Fitting a minibinder to a bacterial acetyltransferase

This site posed a problem of mixed chemistry. Aromatic and methionine side chains that favor burial lay near charged residues and a glycine-rich loop, whose backbone needed hydrogen-bond partners. The target was a bacterial GNAT family N-acetyltransferase, and the binder was a helical protein of 69 residues. All structures and outcomes here were computed predictions, untested by experiment.

Target sequence: MSIRPARDGEAGFLSDLALRSKAHWGYDAEFLAACREELSLSGPELAGRRTAVAERDGRIVGFTTLEGEPPQGVLGMMFVDPDAIGQGVGRLLFTHVVETARALGFTRFTIDADPNAEPFYEAMGGVPAGRVPSGSIPGRTLTRYLRTIPE

Starting binder: GKIDKENLTREELSALAIKAVRELNEKGVEGEVSRDEFEKQIRELVATEKLVEQMLDFYDEVMNNGINQ

Computed backbone of the complex, before any changes:
Amino acid sequence: MSIRPARDGEAGFLSDLALRSKAHWGYDAEFLAACREELSLSGPELAGRRTAVAERDGRIVGFTTLEGEPPQGVLGMMFVDPDAIGQGVGRLLFTHVVETARALGFTRFTIDADPNAEPFYEAMGGVPAGRVPSGSIPGRTLTRYLRTIPE
Amino acid sequence: GKIDKENLTREELSALAIKAVRELNEKGVEGEVSRDEFEKQIRELVATEKLVEQMLDFYDEVMNNGINQ
Repeated sequence: MSIRPARDGEAGFLSDLALRSKAHWGYDAEFLAACREELSLSGPELAGRRTAVAERDGRIVGFTTLEGEPPQGVLGMMFVDPDAIGQGVGRLLFTHVVETARALGFTRFTIDADPNAEPFYEAMGGVPAGRVPSGSIPGRTLTRYLRTIPE
Repeated sequence: GKIDKENLTREELSALAIKAVRELNEKGVEGEVSRDEFEKQIRELVATEKLVEQMLDFYDEVMNNGINQ
């Protein structure tokens, strides 16, 4: 399993993957419809969001973004194909984000975590750093995690 | 005391996993929490091998996979 930059033509596939991944956690159709715009990617934005894909046997099994400019960044998106859950894809993508952030001179990045992923981000070394409003769901708040990058 | 239930709900598994990770952080574990570190900490929090197995299954399924927003 390997990591590579997203290709220009992959935005639609990655947008669909994000929705399928979110649906796996039991969100209903109304909730997913409300999130659709926020979870959609366009081709022109892939490079600027440093979008990276995890690939296994020629298939994309997950992706992540690292956004912003040093010293402070944002892990804006991370999604794993439901068919690949339990295979270490999220850990591989997270490690890639940390390594990329360090190489580019970031000292930290934030993650606004889906409640279902809080155990994951805490296990990856994220520390709670407050609550923020959801971008898509009125009244919903998310835990913001901070990941520091040691020198 | 240690948790002694037959089964934990997803919410209970999540809360307990977070508790275990935070206790490891308080003990000086920095960065990524390994499966072995998680297991050792979980054994301090749950009473039975059945619950340890549920927590390790949760680690393998959930704590190795990310999802955002």

In the starting model, the binder's first helix lay against the target helix bearing P119, E122 and A123, while its third helix and tail reached toward the target's glycine-rich loop and W25. Each variant was compared with the parent sequence, meaning the best design up to that point. All mutations were in the binder.

I67P changed a tail isoleucine that rested against target W25, F79 and D114. With it, the binder was predicted to bind far more tightly. The pose shifted, placing the proline against target M78, F120 and Y121, and binder V62 left target W25 for P119 and F120. The rigid ring probably shaped the tail to fit this hydrophobic patch. I67P entered the parent sequence.

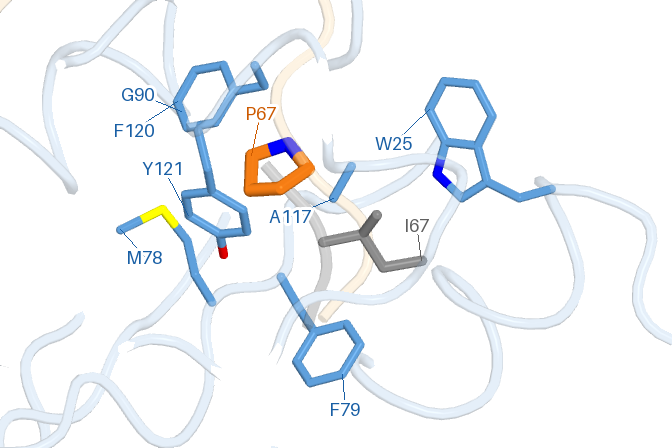
I67P near target M78, F120 and Y121, with the old side chain gray, the new one orange and target residues blue. Each close-up shows one of several predicted models, with close polar atoms joined by dashes; the description keeps to bonds found in a majority of the models.

N68Q lengthened a tail residue that touched target W25 and D114 and hydrogen-bonded through its backbone to target K22. The computed outcome was flat for binding, so the parent sequence stood. The glutamine packed and hydrogen-bonded with W25, perhaps offsetting the contacts lost.

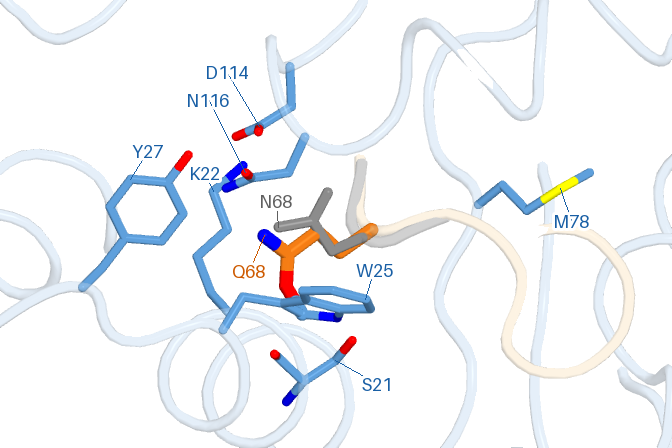
N68Q with target K22, W25 and D114.

R22N/N68S replaced that same asparagine along with a first-helix arginine that formed a salt bridge with target E122. When both were applied, predicted binding fell sharply, and the pair was dropped. Binder N22 only grazed E122, while S68 lay against target W25 and F79. The lost charge pair was a plausible cause, but neither mutation was tested alone.

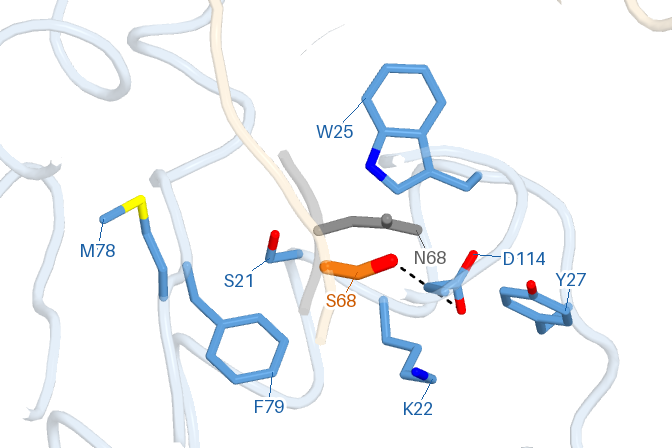
N68S with target K22, W25 and F79.

Q69W altered the binder's terminal residue, which in the parent sequence hydrogen-bonded to target Y121 and the backbones of M78 and D112. It weakened predicted affinity and was not kept. The tryptophan lay against target W25 and N116 instead, and those hydrogen bonds disappeared. A bulky ring apparently could not substitute for a slender amide.

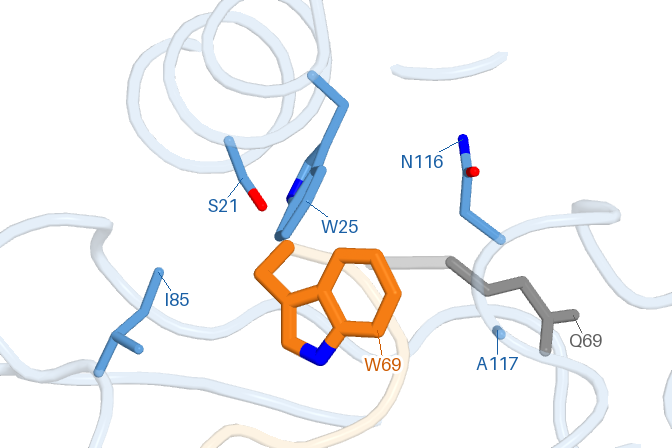
Q69W near target W25 and N116, with the old binder laid onto the new pose.

I18V shortened a first-helix side chain that contacted target E118, P119 and E122. The sequence containing it bound much more loosely in the model and was set aside. Valine kept P119 and E122 but no longer reached E118. Snug packing seemed to matter here, although so small a contact change hardly explained the size of the effect.

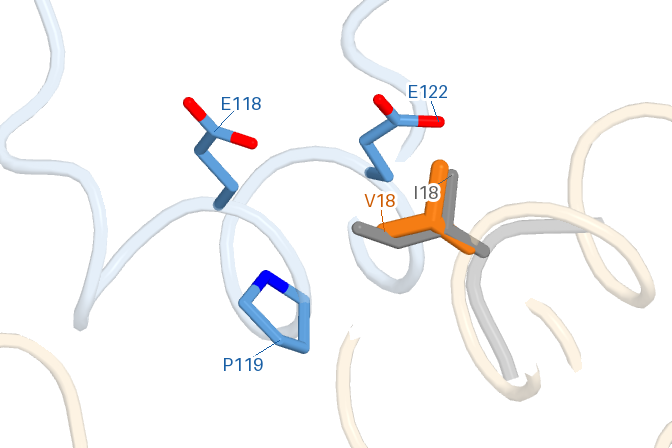
I18V with target E118, P119 and E122.

G31L/N65A changed a loop glycine, backbone-bonded to target G125, and a third-helix asparagine that touched target I85 and hydrogen-bonded to the G86 backbone. With this pair, the binder appeared in the prediction to bind far less tightly, and the parent sequence stayed. Leucine kept the G125 bond, and alanine made a backbone bond to target G90, but binder N64 lost its bonds to target G86 and Q87. Either a disturbed grip on that loop or strain from replacing glycine could have been responsible.

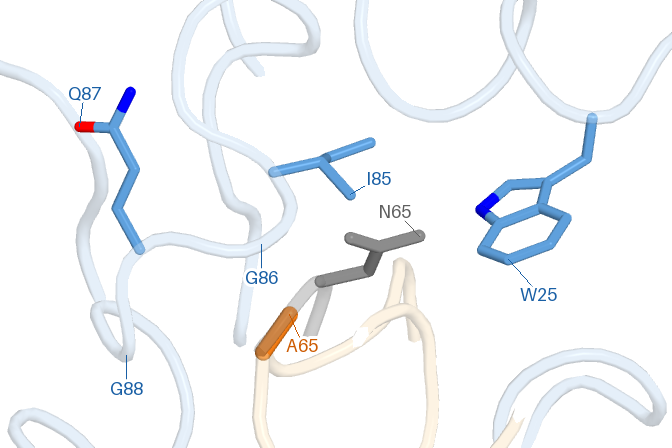
N65A with target I85, G86, Q87 and G88.

N25R replaced a first-helix asparagine that only brushed target V127. The computed outcome was positive for binding. The arginine hydrogen-bonded to the backbone of target E122, although binder G31 lost its bond to target G125. Arginine's length probably brought a donor within reach of a carbonyl that asparagine had missed. N25R joined the parent sequence.

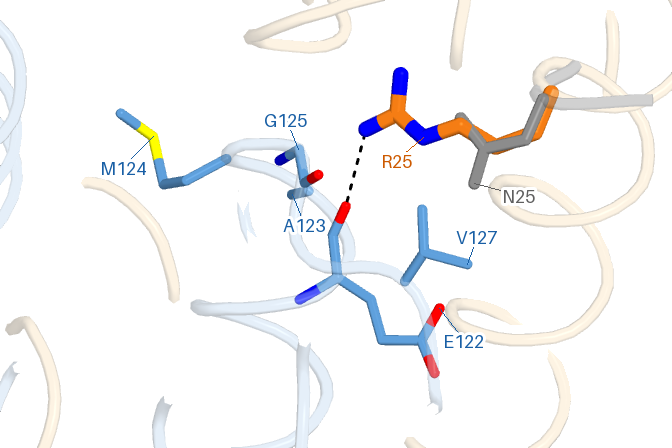
N25R with target E122, G125 and V127.

N68V put a hydrophobic residue in place of the tail asparagine beside target K22, W25 and D114. When it was applied, predicted binding stayed about level, and it was not adopted. Valine packed against all of these and target F79, but the backbone bond to K22 was gone. Extra packing may have balanced that loss.

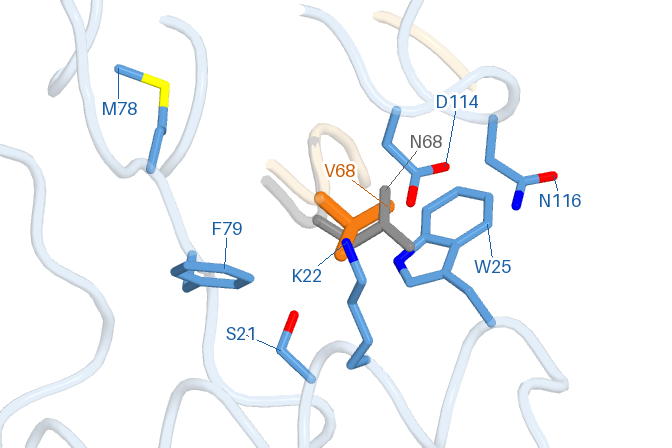
N68V with target K22, W25, F79 and D114.

R22Y/N65V removed both the arginine paired with target E122 and the asparagine bonded to target G86. The pair greatly weakened predicted affinity and was discarded. Tyrosine found no lasting partner, and valine leaned on target W25 and I85 while binder N64 lost its backbone bonds to target Q87 and G88. Both mutations removed polar interactions, so the blame could not be assigned to either.

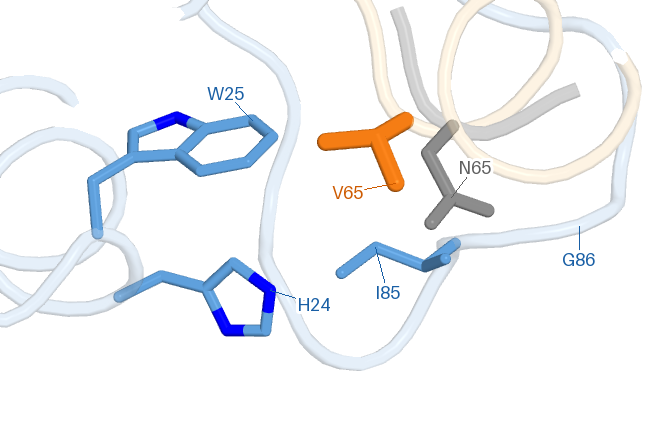
N65V with target W25, I85 and G86.

P67A changed the proline seated against target M78, F120 and Y121. The sequence containing it was predicted to bind more loosely, so proline stayed. Alanine made only glancing contact with M78 and Y121, and binder M63 came away from target R91 and M124. Since isoleucine had also fared worse, proline's shape and stiffness probably counted for more than size alone.

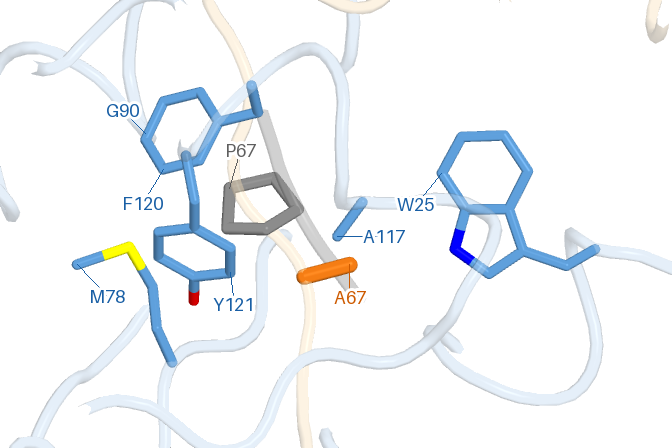
P67A with target M78, F120 and Y121.

E32D shortened a loop glutamate that formed a salt bridge with target R91 and rested on M124. With it, the binder was expected to bind far less tightly, and glutamate was retained. Aspartate preserved both interactions, but binder M63 lost target R91 and M124, and binder V62 lost target F120. Making the same salt bridge with a shorter arm may have pulled the third helix out of position.

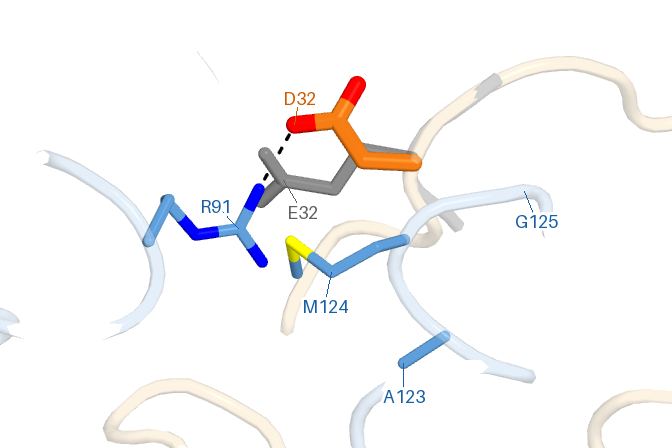
E32D with target R91 and M124.

A17L/F58Y changed a first-helix alanine with no stable target contact and a third-helix phenylalanine that lay on target P119. The computed outcome for the pair was positive for binding. Leucine now packed against P119, while tyrosine scarcely met it. The leucine may have covered that nonpolar ring better, but no variant separated the mutations. Both entered the parent sequence.

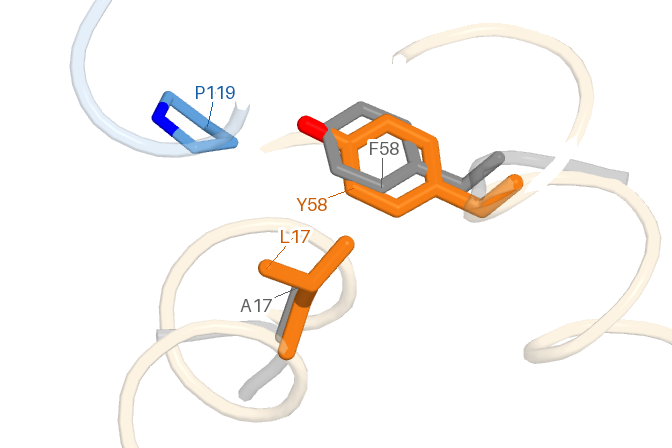
A17L/F58Y with target P119.

N65D placed a charge on the residue that touched target I85 and hydrogen-bonded to the G86 backbone. When it was applied, modelled binding stayed roughly flat, and the parent sequence was unchanged. Aspartate kept both contacts, suggesting that a short polar side chain served here with or without charge.

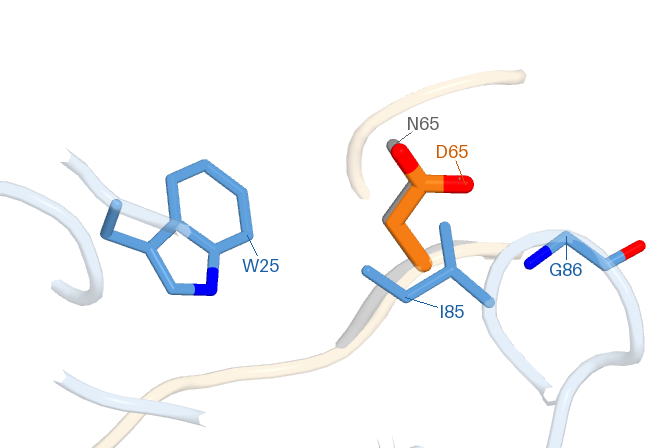
N65D with target I85 and G86.

N65I gave that same asparagine, beside target I85 and G86, a branched hydrophobic replacement. It weakened predicted affinity and was not carried forward. Isoleucine packed on target W25 and I85, but the G86 bond vanished, as did the backbone bonds from binder N64 to target Q87 and G88. This echoed the alanine and valine variants, suggesting that a small polar residue helped hold the binder against the glycine-rich loop.

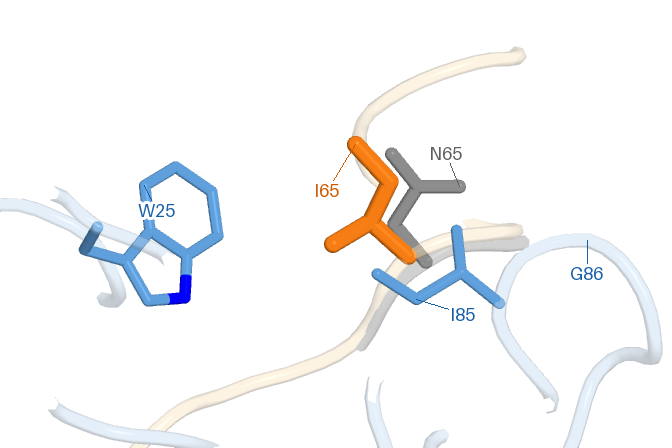
N65I with target W25, I85 and G86.

E61Q neutralized a third-helix glutamate that had no persistent contact with the target. The sequence containing it bound with about the same predicted tightness and was not adopted. Glutamine made no steady contact either, so this charge probably mattered little to the interface.

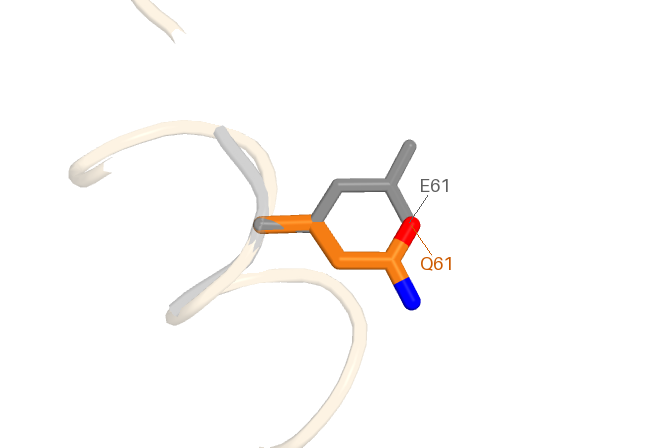
E61Q, with no target residue close enough to be drawn.

N68V was tried again in the updated parent sequence, where the asparagine still touched target W25 and D114 and bonded through its backbone to target K22. With it, the binder again appeared to bind about as tightly in the model, and asparagine remained. Valine once more traded the hydrogen bond for packing on target K22 and F79, consistent with a tolerant position.

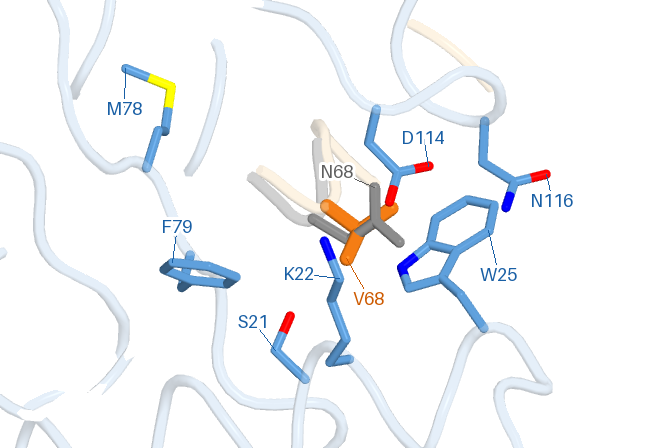
N68V with target K22, W25, F79 and D114.

The best design overall carried A17L/N25R/F58Y/I67P. It was predicted to bind far better than the starting binder, with a confidently modelled interface.

Final binder: GKIDKENLTREELSALLIKAVRELREKGVEGEVSRDEFEKQIRELVATEKLVEQMLDYYDEVMNNGPNQ

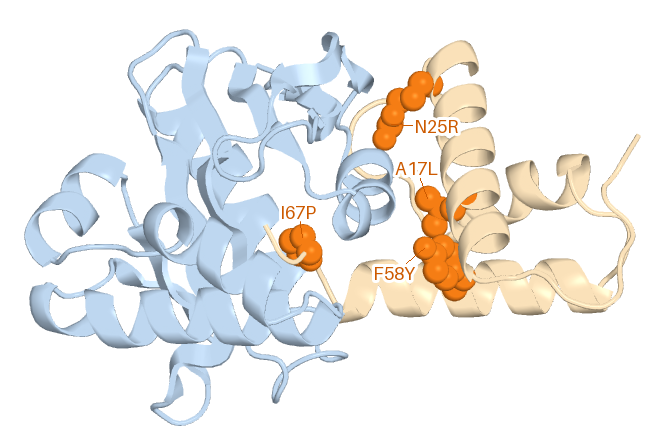
The whole final complex, with the target pale blue, the binder pale orange and side chains that differ from the start as orange spheres.

Against the target helix running from E118 to M124, the predictions favored close hydrophobic packing supported by long charged side chains. On the binder, that meant isoleucine at 18, arginine at 25 reaching the backbone of target E122, and glutamate at 32 pairing with target R91. Leucine at 17 and tyrosine at 58 were favored as a pair. The salt bridge from binder R22 to target E122 looked worth keeping, though that arginine was only ever replaced alongside another mutation.

Toward the binder's tail, the predictions favored proline at 67 against target M78, F120 and Y121, glutamine at 69 for its hydrogen bonds, and asparagine or aspartate at 65 beside the target's glycine-rich loop. Binder positions 61 and 68 tolerated the single mutations tried. The changes to avoid, by these predictions, were shortening binder residues 18 or 32, giving up the proline at 67, making 65 hydrophobic, and placing a bulky aromatic at 69.